Substitutions in a nanobody against a Streptomyces YwqK family antitoxin

The starting design is a nanobody modelled against a YwqK family antitoxin from a Streptomyces toxin-antitoxin system, and it lies mostly across the target's strands and neighbouring loops. Every structure and binding outcome here is computed, and none is measured. Residues are numbered sequentially along each chain, not by an antibody scheme.

Target sequence: MRVNQKDIHTDEDLIAHYEEDEPFTGEVVSHDKEGRMIRLATYVSGILSGPQLQWYPDGTKRSEGRAKQGVVVGEWRKWHPNGRLAEQTFYSTTGCEEGFREWDKDGTLVDEGGRAPEADPPDTPDAPIDPAGLH

Starting nanobody: QVQLQESGGGLVQAGGSLRLSCAASGSTLSILSNGWYRQAPGKQRELLASITSGGRTKYADSVKDRFTISRDNAKNTVYLQINSLKPEDTAVYYCNSGILDFTAGPSEYWGQGTQVTVSS

In CDR1, L32 rests on target V72. CDR2 faces an acidic patch, where T52 hydrogen-bonds to target E97, and R56 and K58 form salt bridges among target E87, E97 and E102. CDR3 runs from L100, against target L48 and V72, through P106, beside target Q54, to E108, which pairs with target R62. Each trial alters the best design so far, called the parent sequence.

Is a variant with G54→P, D101→E and S107→P, at positions that only graze target E97, L48 and the R39/Q54 pair respectively, predicted to bind more strongly? No, it appears to bind far more weakly, and no reliable placement on the target emerges. The prolines may force unsuitable backbone shapes on CDR2 and CDR3, but the three substitutions cannot be judged separately.

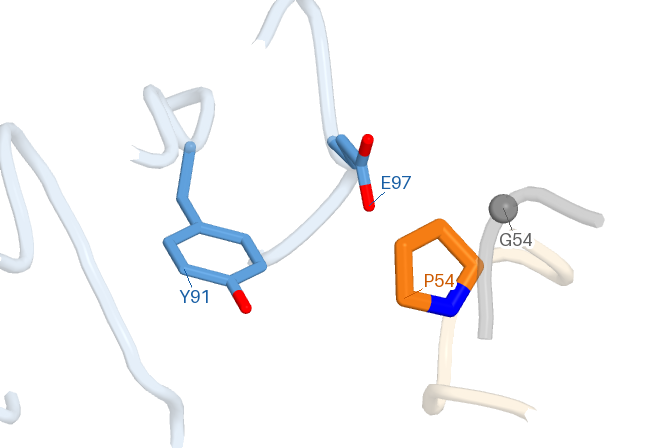
G54→P near target Y91 and E97, with the old side chain in gray, the new one in orange and target residues in blue. Each close-up shows one of several predicted models, with close polar atoms joined by dashes; some don't hold up in repeat predictions, and the text doesn't count them.

Binder P106 lies against target R39, Q52 and Q54, and its backbone hydrogen-bonds to Q54. Where does P106→E land relative to the parent sequence? Far below it in predicted binding, without a dependable pose. Although glutamate could in principle pair with R39, the site seems to prefer proline's compact, rigid ring.

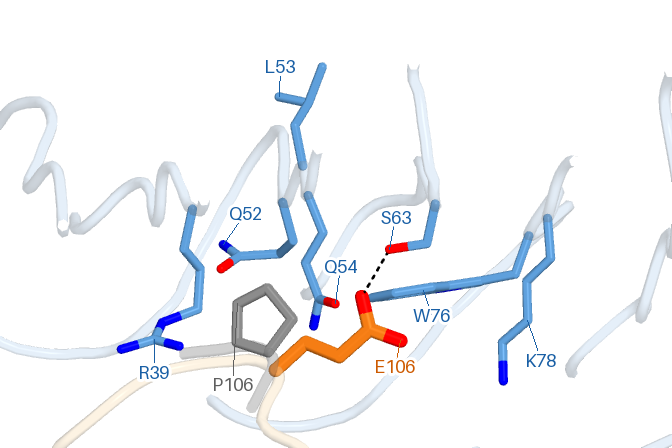
P106→E with target R39, Q52, Q54 and W76.

Binder T52 hydrogen-bonds to target E97, the A104 backbone to target R39, and E108 pairs with target R62. Is predicted binding up, down or flat after T52→N, A104→E and E108→D? Sharply down. The nanobody takes a different pose: N52 still bonds to E97, but E104 merely brushes Q54 and R62, and D108 pairs with R39 instead. The added charge at 104 may displace the loop, though this trial does not isolate it.

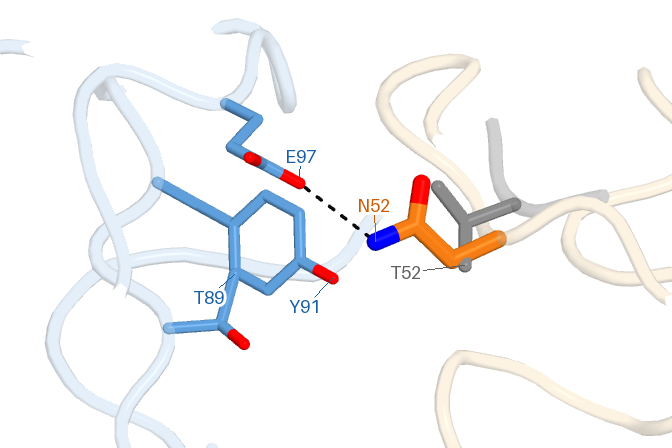
T52→N near target T89, Y91 and E97, with the old binder laid onto the new pose.

Does S107→R, replacing a serine that just reaches target R39 and Q54, disrupt the predicted association? No, association is about the same. The new arginine lies along R39, where extra contact may offset the repulsion between like charges. The serine stays.

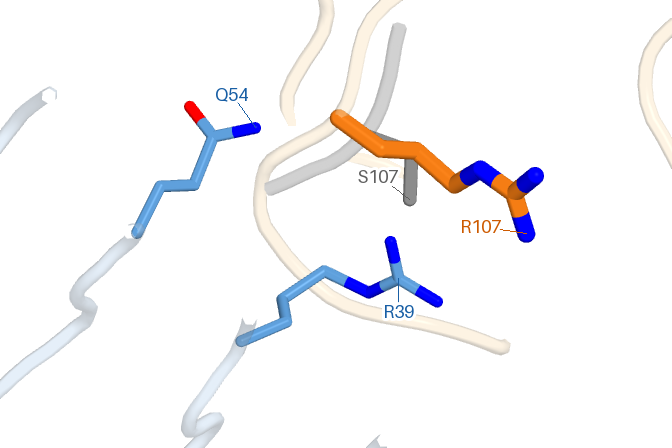
S107→R beside target R39 and Q54.

Is P106→G, which removes the ring lying against target R39, Q52 and Q54, predicted to strengthen binding? No, binding appears far weaker, and the model finds no convincing pose. Glycine adds neither bulk nor charge, so the likely cost is the loss of proline's contact surface and backbone restraint.

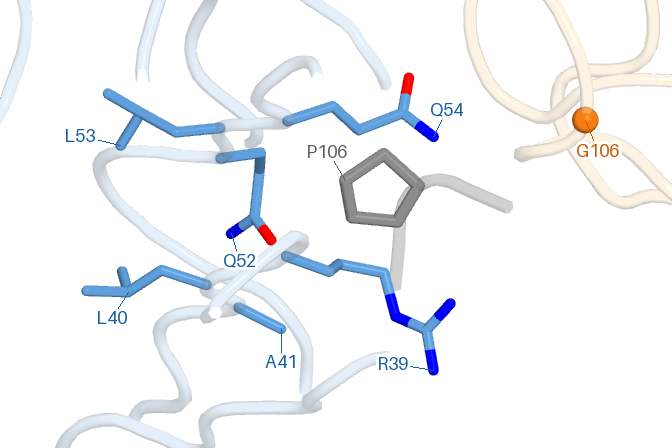
P106→G near target R39, Q52 and Q54, with the variant laid onto the earlier design's pose.

Binder G98, in CDR3, has no consistent contact with the target. Where does G98→D land against the parent sequence? Above it in predicted binding. The aspartate forms a salt bridge with target K78, probably helping by engaging a charge that glycine could not reach. This variant becomes the parent sequence.

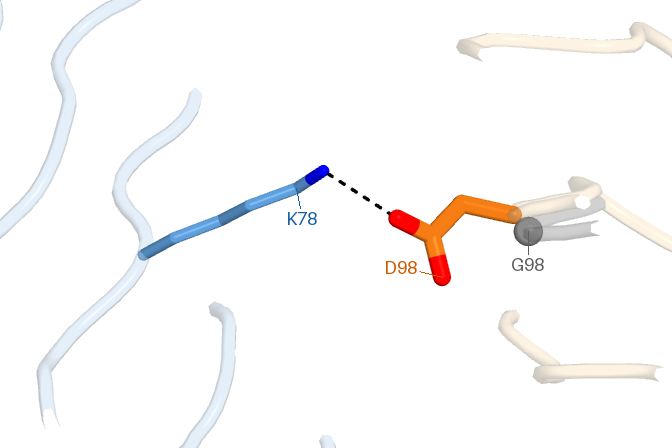
G98→D with target K78.

With D98 in place, P106 still meets target R39, Q52 and Q54. Is predicted binding up, down or flat after P106→E in this background? Far down, again with no trustworthy pose. The added salt bridge evidently cannot make up for this substitution.

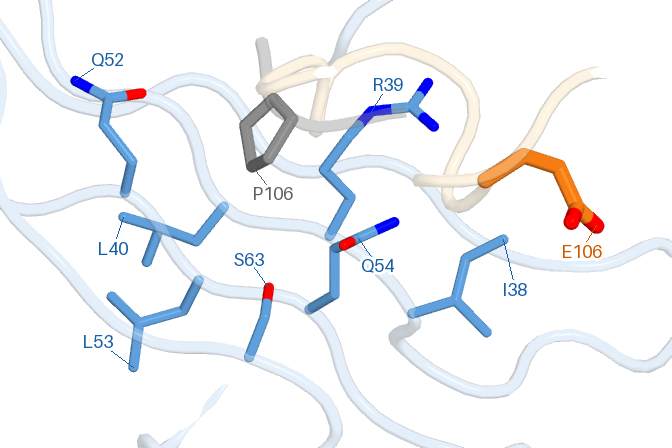
P106→E near target R39, Q52 and Q54, with the variant laid onto the earlier design's pose.

In the parent sequence, the backbone of G54 hydrogen-bonds to target E97. Does G54→Y disrupt the predicted association? Yes, severely. The tyrosine bonds to the backbone of target G95 and lies across G95, C96 and E97, but the backbone bond to E97 is gone. These new contacts do not mean a better fit, perhaps because CDR2 needs glycine's small size or backbone freedom here.

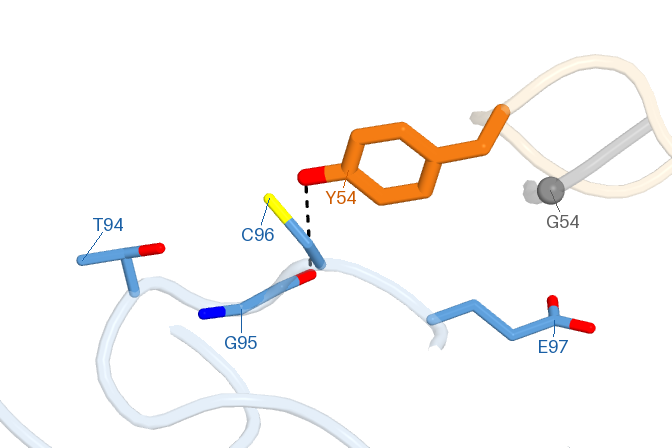
G54→Y with target G95, C96 and E97.

Binder L32 rests on target V72, the A104 backbone bonds to target R39, and G105 skims target R39, A41, Y43, L48 and Q52. Is a variant with L32→M, A104→L and G105→A predicted to bind more strongly? No, it appears to bind far more weakly and cannot be placed with confidence. Larger side chains at 104 and 105 may crowd a closely fitting stretch, although M32 could also contribute.

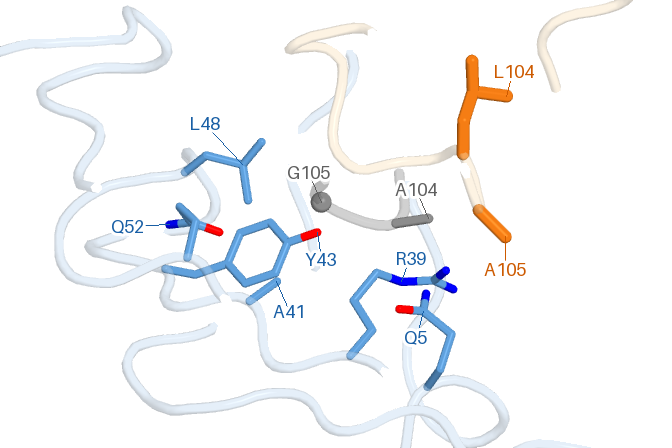
A104→L and G105→A near target Q5, R39, Y43 and Q52, with the variant laid onto the earlier design's pose.

Binder L29 contacts target L48 and G70, R56 pairs with target E87, E97 and E102 while resting on F100, and P106 sits by target R39, Q52 and Q54. Where does a variant with L29→I, R56→L and P106→L land? Far below the parent sequence in predicted binding. I29 only grazes its partners and L56 has no lasting contact, while L106 keeps the backbone bond to Q54 and leans on Q54 and target W76. Losing the salt bridges is a plausible cause, but so is losing the proline.

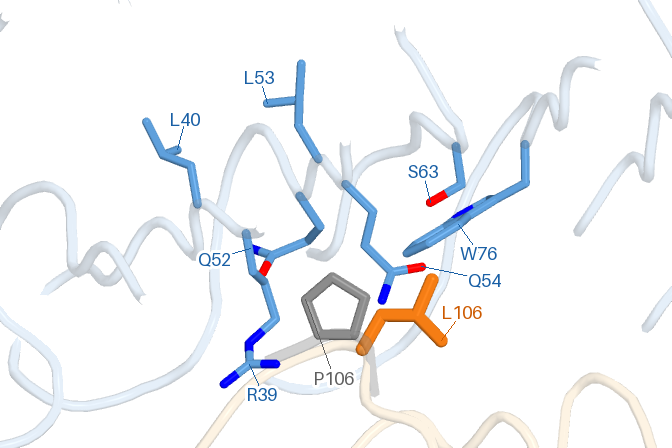
P106→L with target R39, Q52, Q54 and W76.

Binder F102 rests on target L14, and its backbone bonds to target Y43. Is predicted binding up, down or flat after F102→A? Up. Alanine keeps both contacts, and the T103 backbone now also bonds to Y43, although A104 loses its bond to target R39 and P106 no longer presses against R39 or Q54. The smaller side chain may let the loop settle nearer Y43. The parent sequence now carries A102 along with D98.

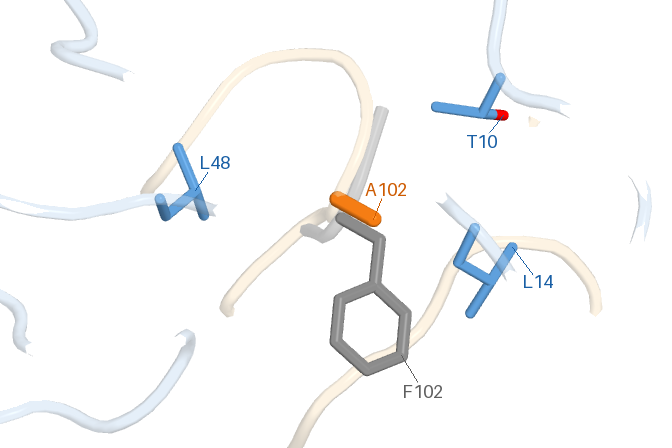
F102→A with target T10, L14 and L48.

Does E108→D, which shortens the side chain paired with target R62, disrupt the predicted association? No, association is essentially unaffected. Aspartate makes the same salt bridge, suggesting that either length of acid serves. The parent sequence keeps E108.

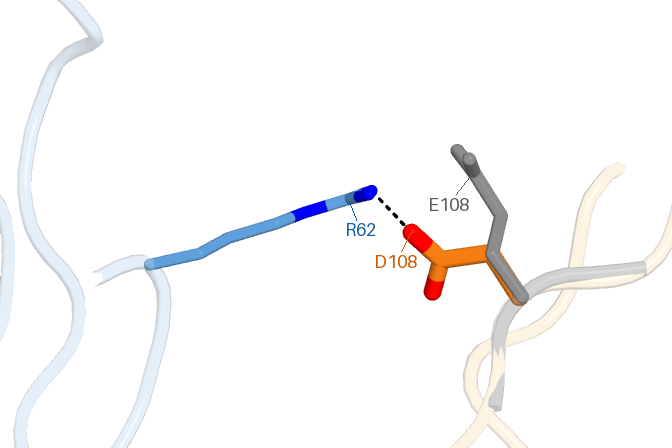
E108→D with target R62.

Is T52→I, at the threonine that hydrogen-bonds to target E97, predicted to strengthen binding? No, binding appears weaker. Isoleucine makes no stable contact with the target. It is branched like threonine but has no hydroxyl, so the lost hydrogen bond is the likely cost.

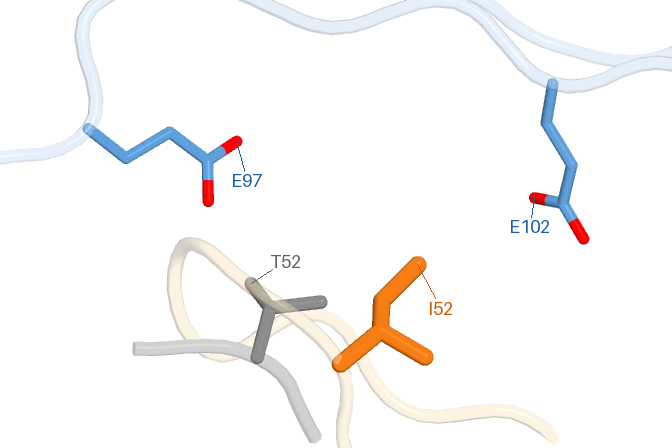
T52→I near target E97 and E102.

Binder S107 still makes only glancing contact with target R39 and Q54. Where does S107→A land against the parent sequence? On par in predicted binding, and it is not kept. Alanine rests against R39 to no clear benefit, and the serine hydroxyl seems dispensable.

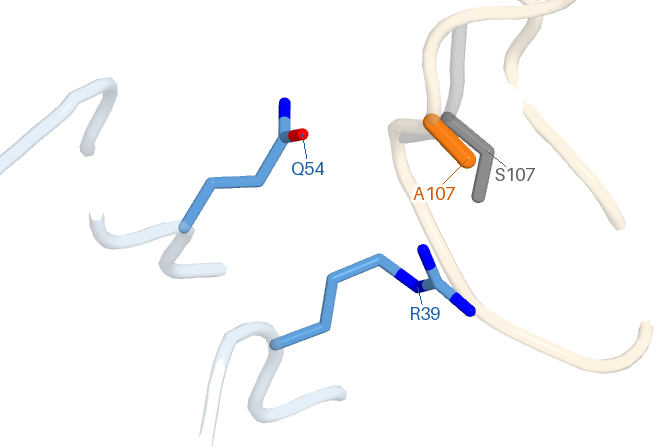
S107→A beside target R39 and Q54.

Binder S27 brushes target L14, L29 rests on target G70, and S107 skims target R39 and Q54. Is predicted binding up, down or flat after S27→A, L29→F and S107→E? Down. A27 and F29 both lie against L14, with F29 still on G70, and E107 forms a salt bridge with R39. Meanwhile A104 and P106 regain the contacts they lost with F102→A, T103 loses its bond to target Y43, and P106 leaves target W76. CDR3 may have slipped back toward its earlier fit, though no single substitution can be blamed.

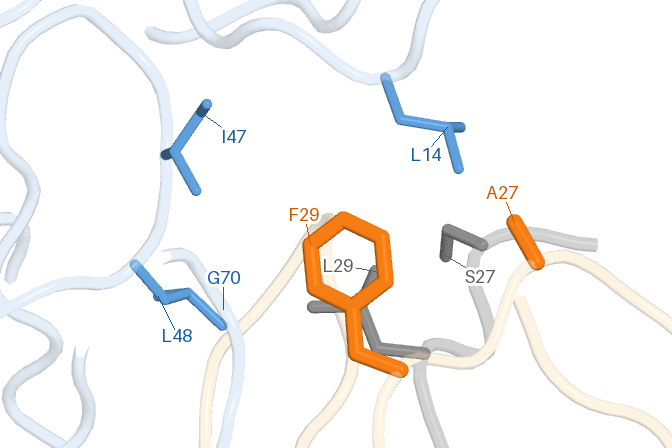
L29→F and S27→A with target L14, L48 and G70.

Binder T28 grazes target L14, S107 lightly meets target R39 and Q54, and E108 pairs with target R62. Do T28→I, S107→V and E108→D disrupt the predicted association? No, association is promoted, and all three enter the parent sequence. I28 still only grazes L14, V107 rests on R39, D108 keeps the salt bridge, and binder L29 gains contact with target L48. Since E108→D alone made no clear difference, the gain may come from the added nonpolar contact, but neither I28 nor V107 is tested alone.

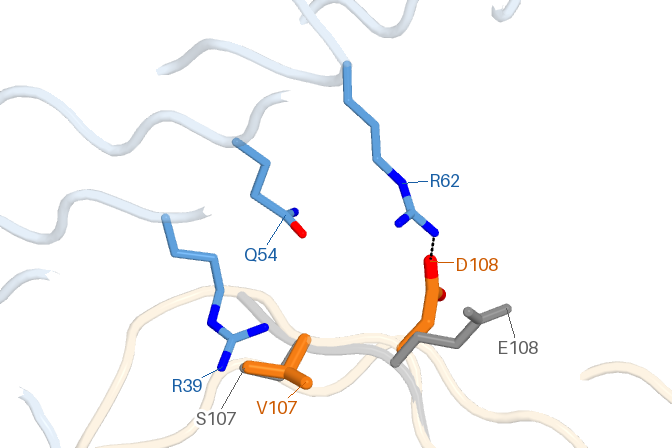
S107→V and E108→D with target R39, Q54 and R62.

Binder A102 touches target L14 and bonds through its backbone to target Y43. Is A102→L predicted to strengthen binding? No, binding appears weaker. Leucine keeps both contacts and the T103 backbone gains a bond to target Q5, but binder L29 loses its contact with L14. As with phenylalanine, bulk at 102 seems to interfere with how its neighbours fit, so alanine stays.

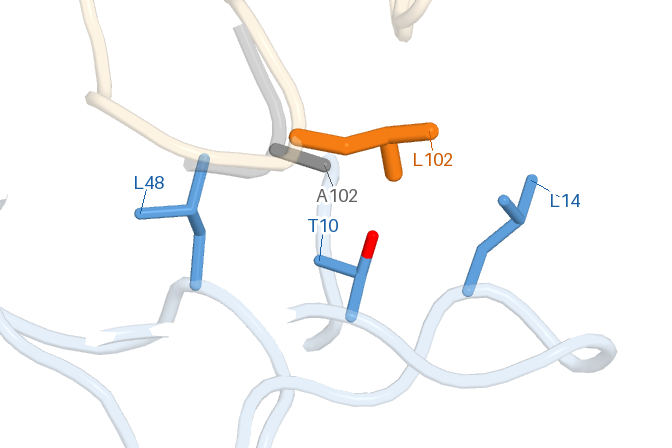
A102→L with target T10, L14 and L48.

The best design overall carries T28→I, G98→D, F102→A, S107→V and E108→D. It is predicted to bind far more strongly than the start, with a confidently modelled interface.

Final nanobody: QVQLQESGGGLVQAGGSLRLSCAASGSILSILSNGWYRQAPGKQRELLASITSGGRTKYADSVKDRFTISRDNAKNTVYLQINSLKPEDTAVYYCNSDILDATAGPVDYWGQGTQVTVSS

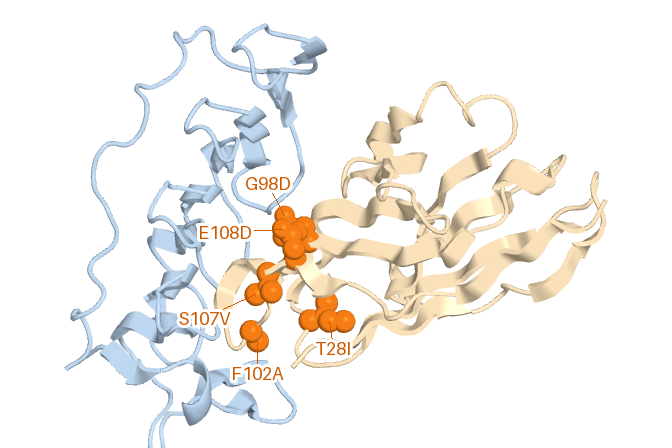
The whole final complex, with the target in pale blue, the binder in pale orange and side chains that differ from the start as orange spheres.

For this target, the predictions favor complementary charges at separate sites: acids at binder 98 and 108 for target K78 and R62, and the basic R56 and K58 for target E97, E102 and D111. Target E97 also suits a hydrogen-bonding side chain at binder 52 and glycine at 54. The best model places leucines at 29, 32 and 100 over the nonpolar surface of target L14, L48 and V72, though none is tested alone.

In the middle of CDR3, the predictions favor alanine at 102, backbone bonds to target Y43, and proline at 106 beside target Q52, Q54 and W76. Position 107 is more tolerant, with valine against target R39 in the best design. The changes to avoid are replacing P106, adding bulk at 54 or 102, and making 52 nonpolar. Enlarging 104 or 105 and removing the charge at 56 also look risky, although that evidence comes only from combined substitutions.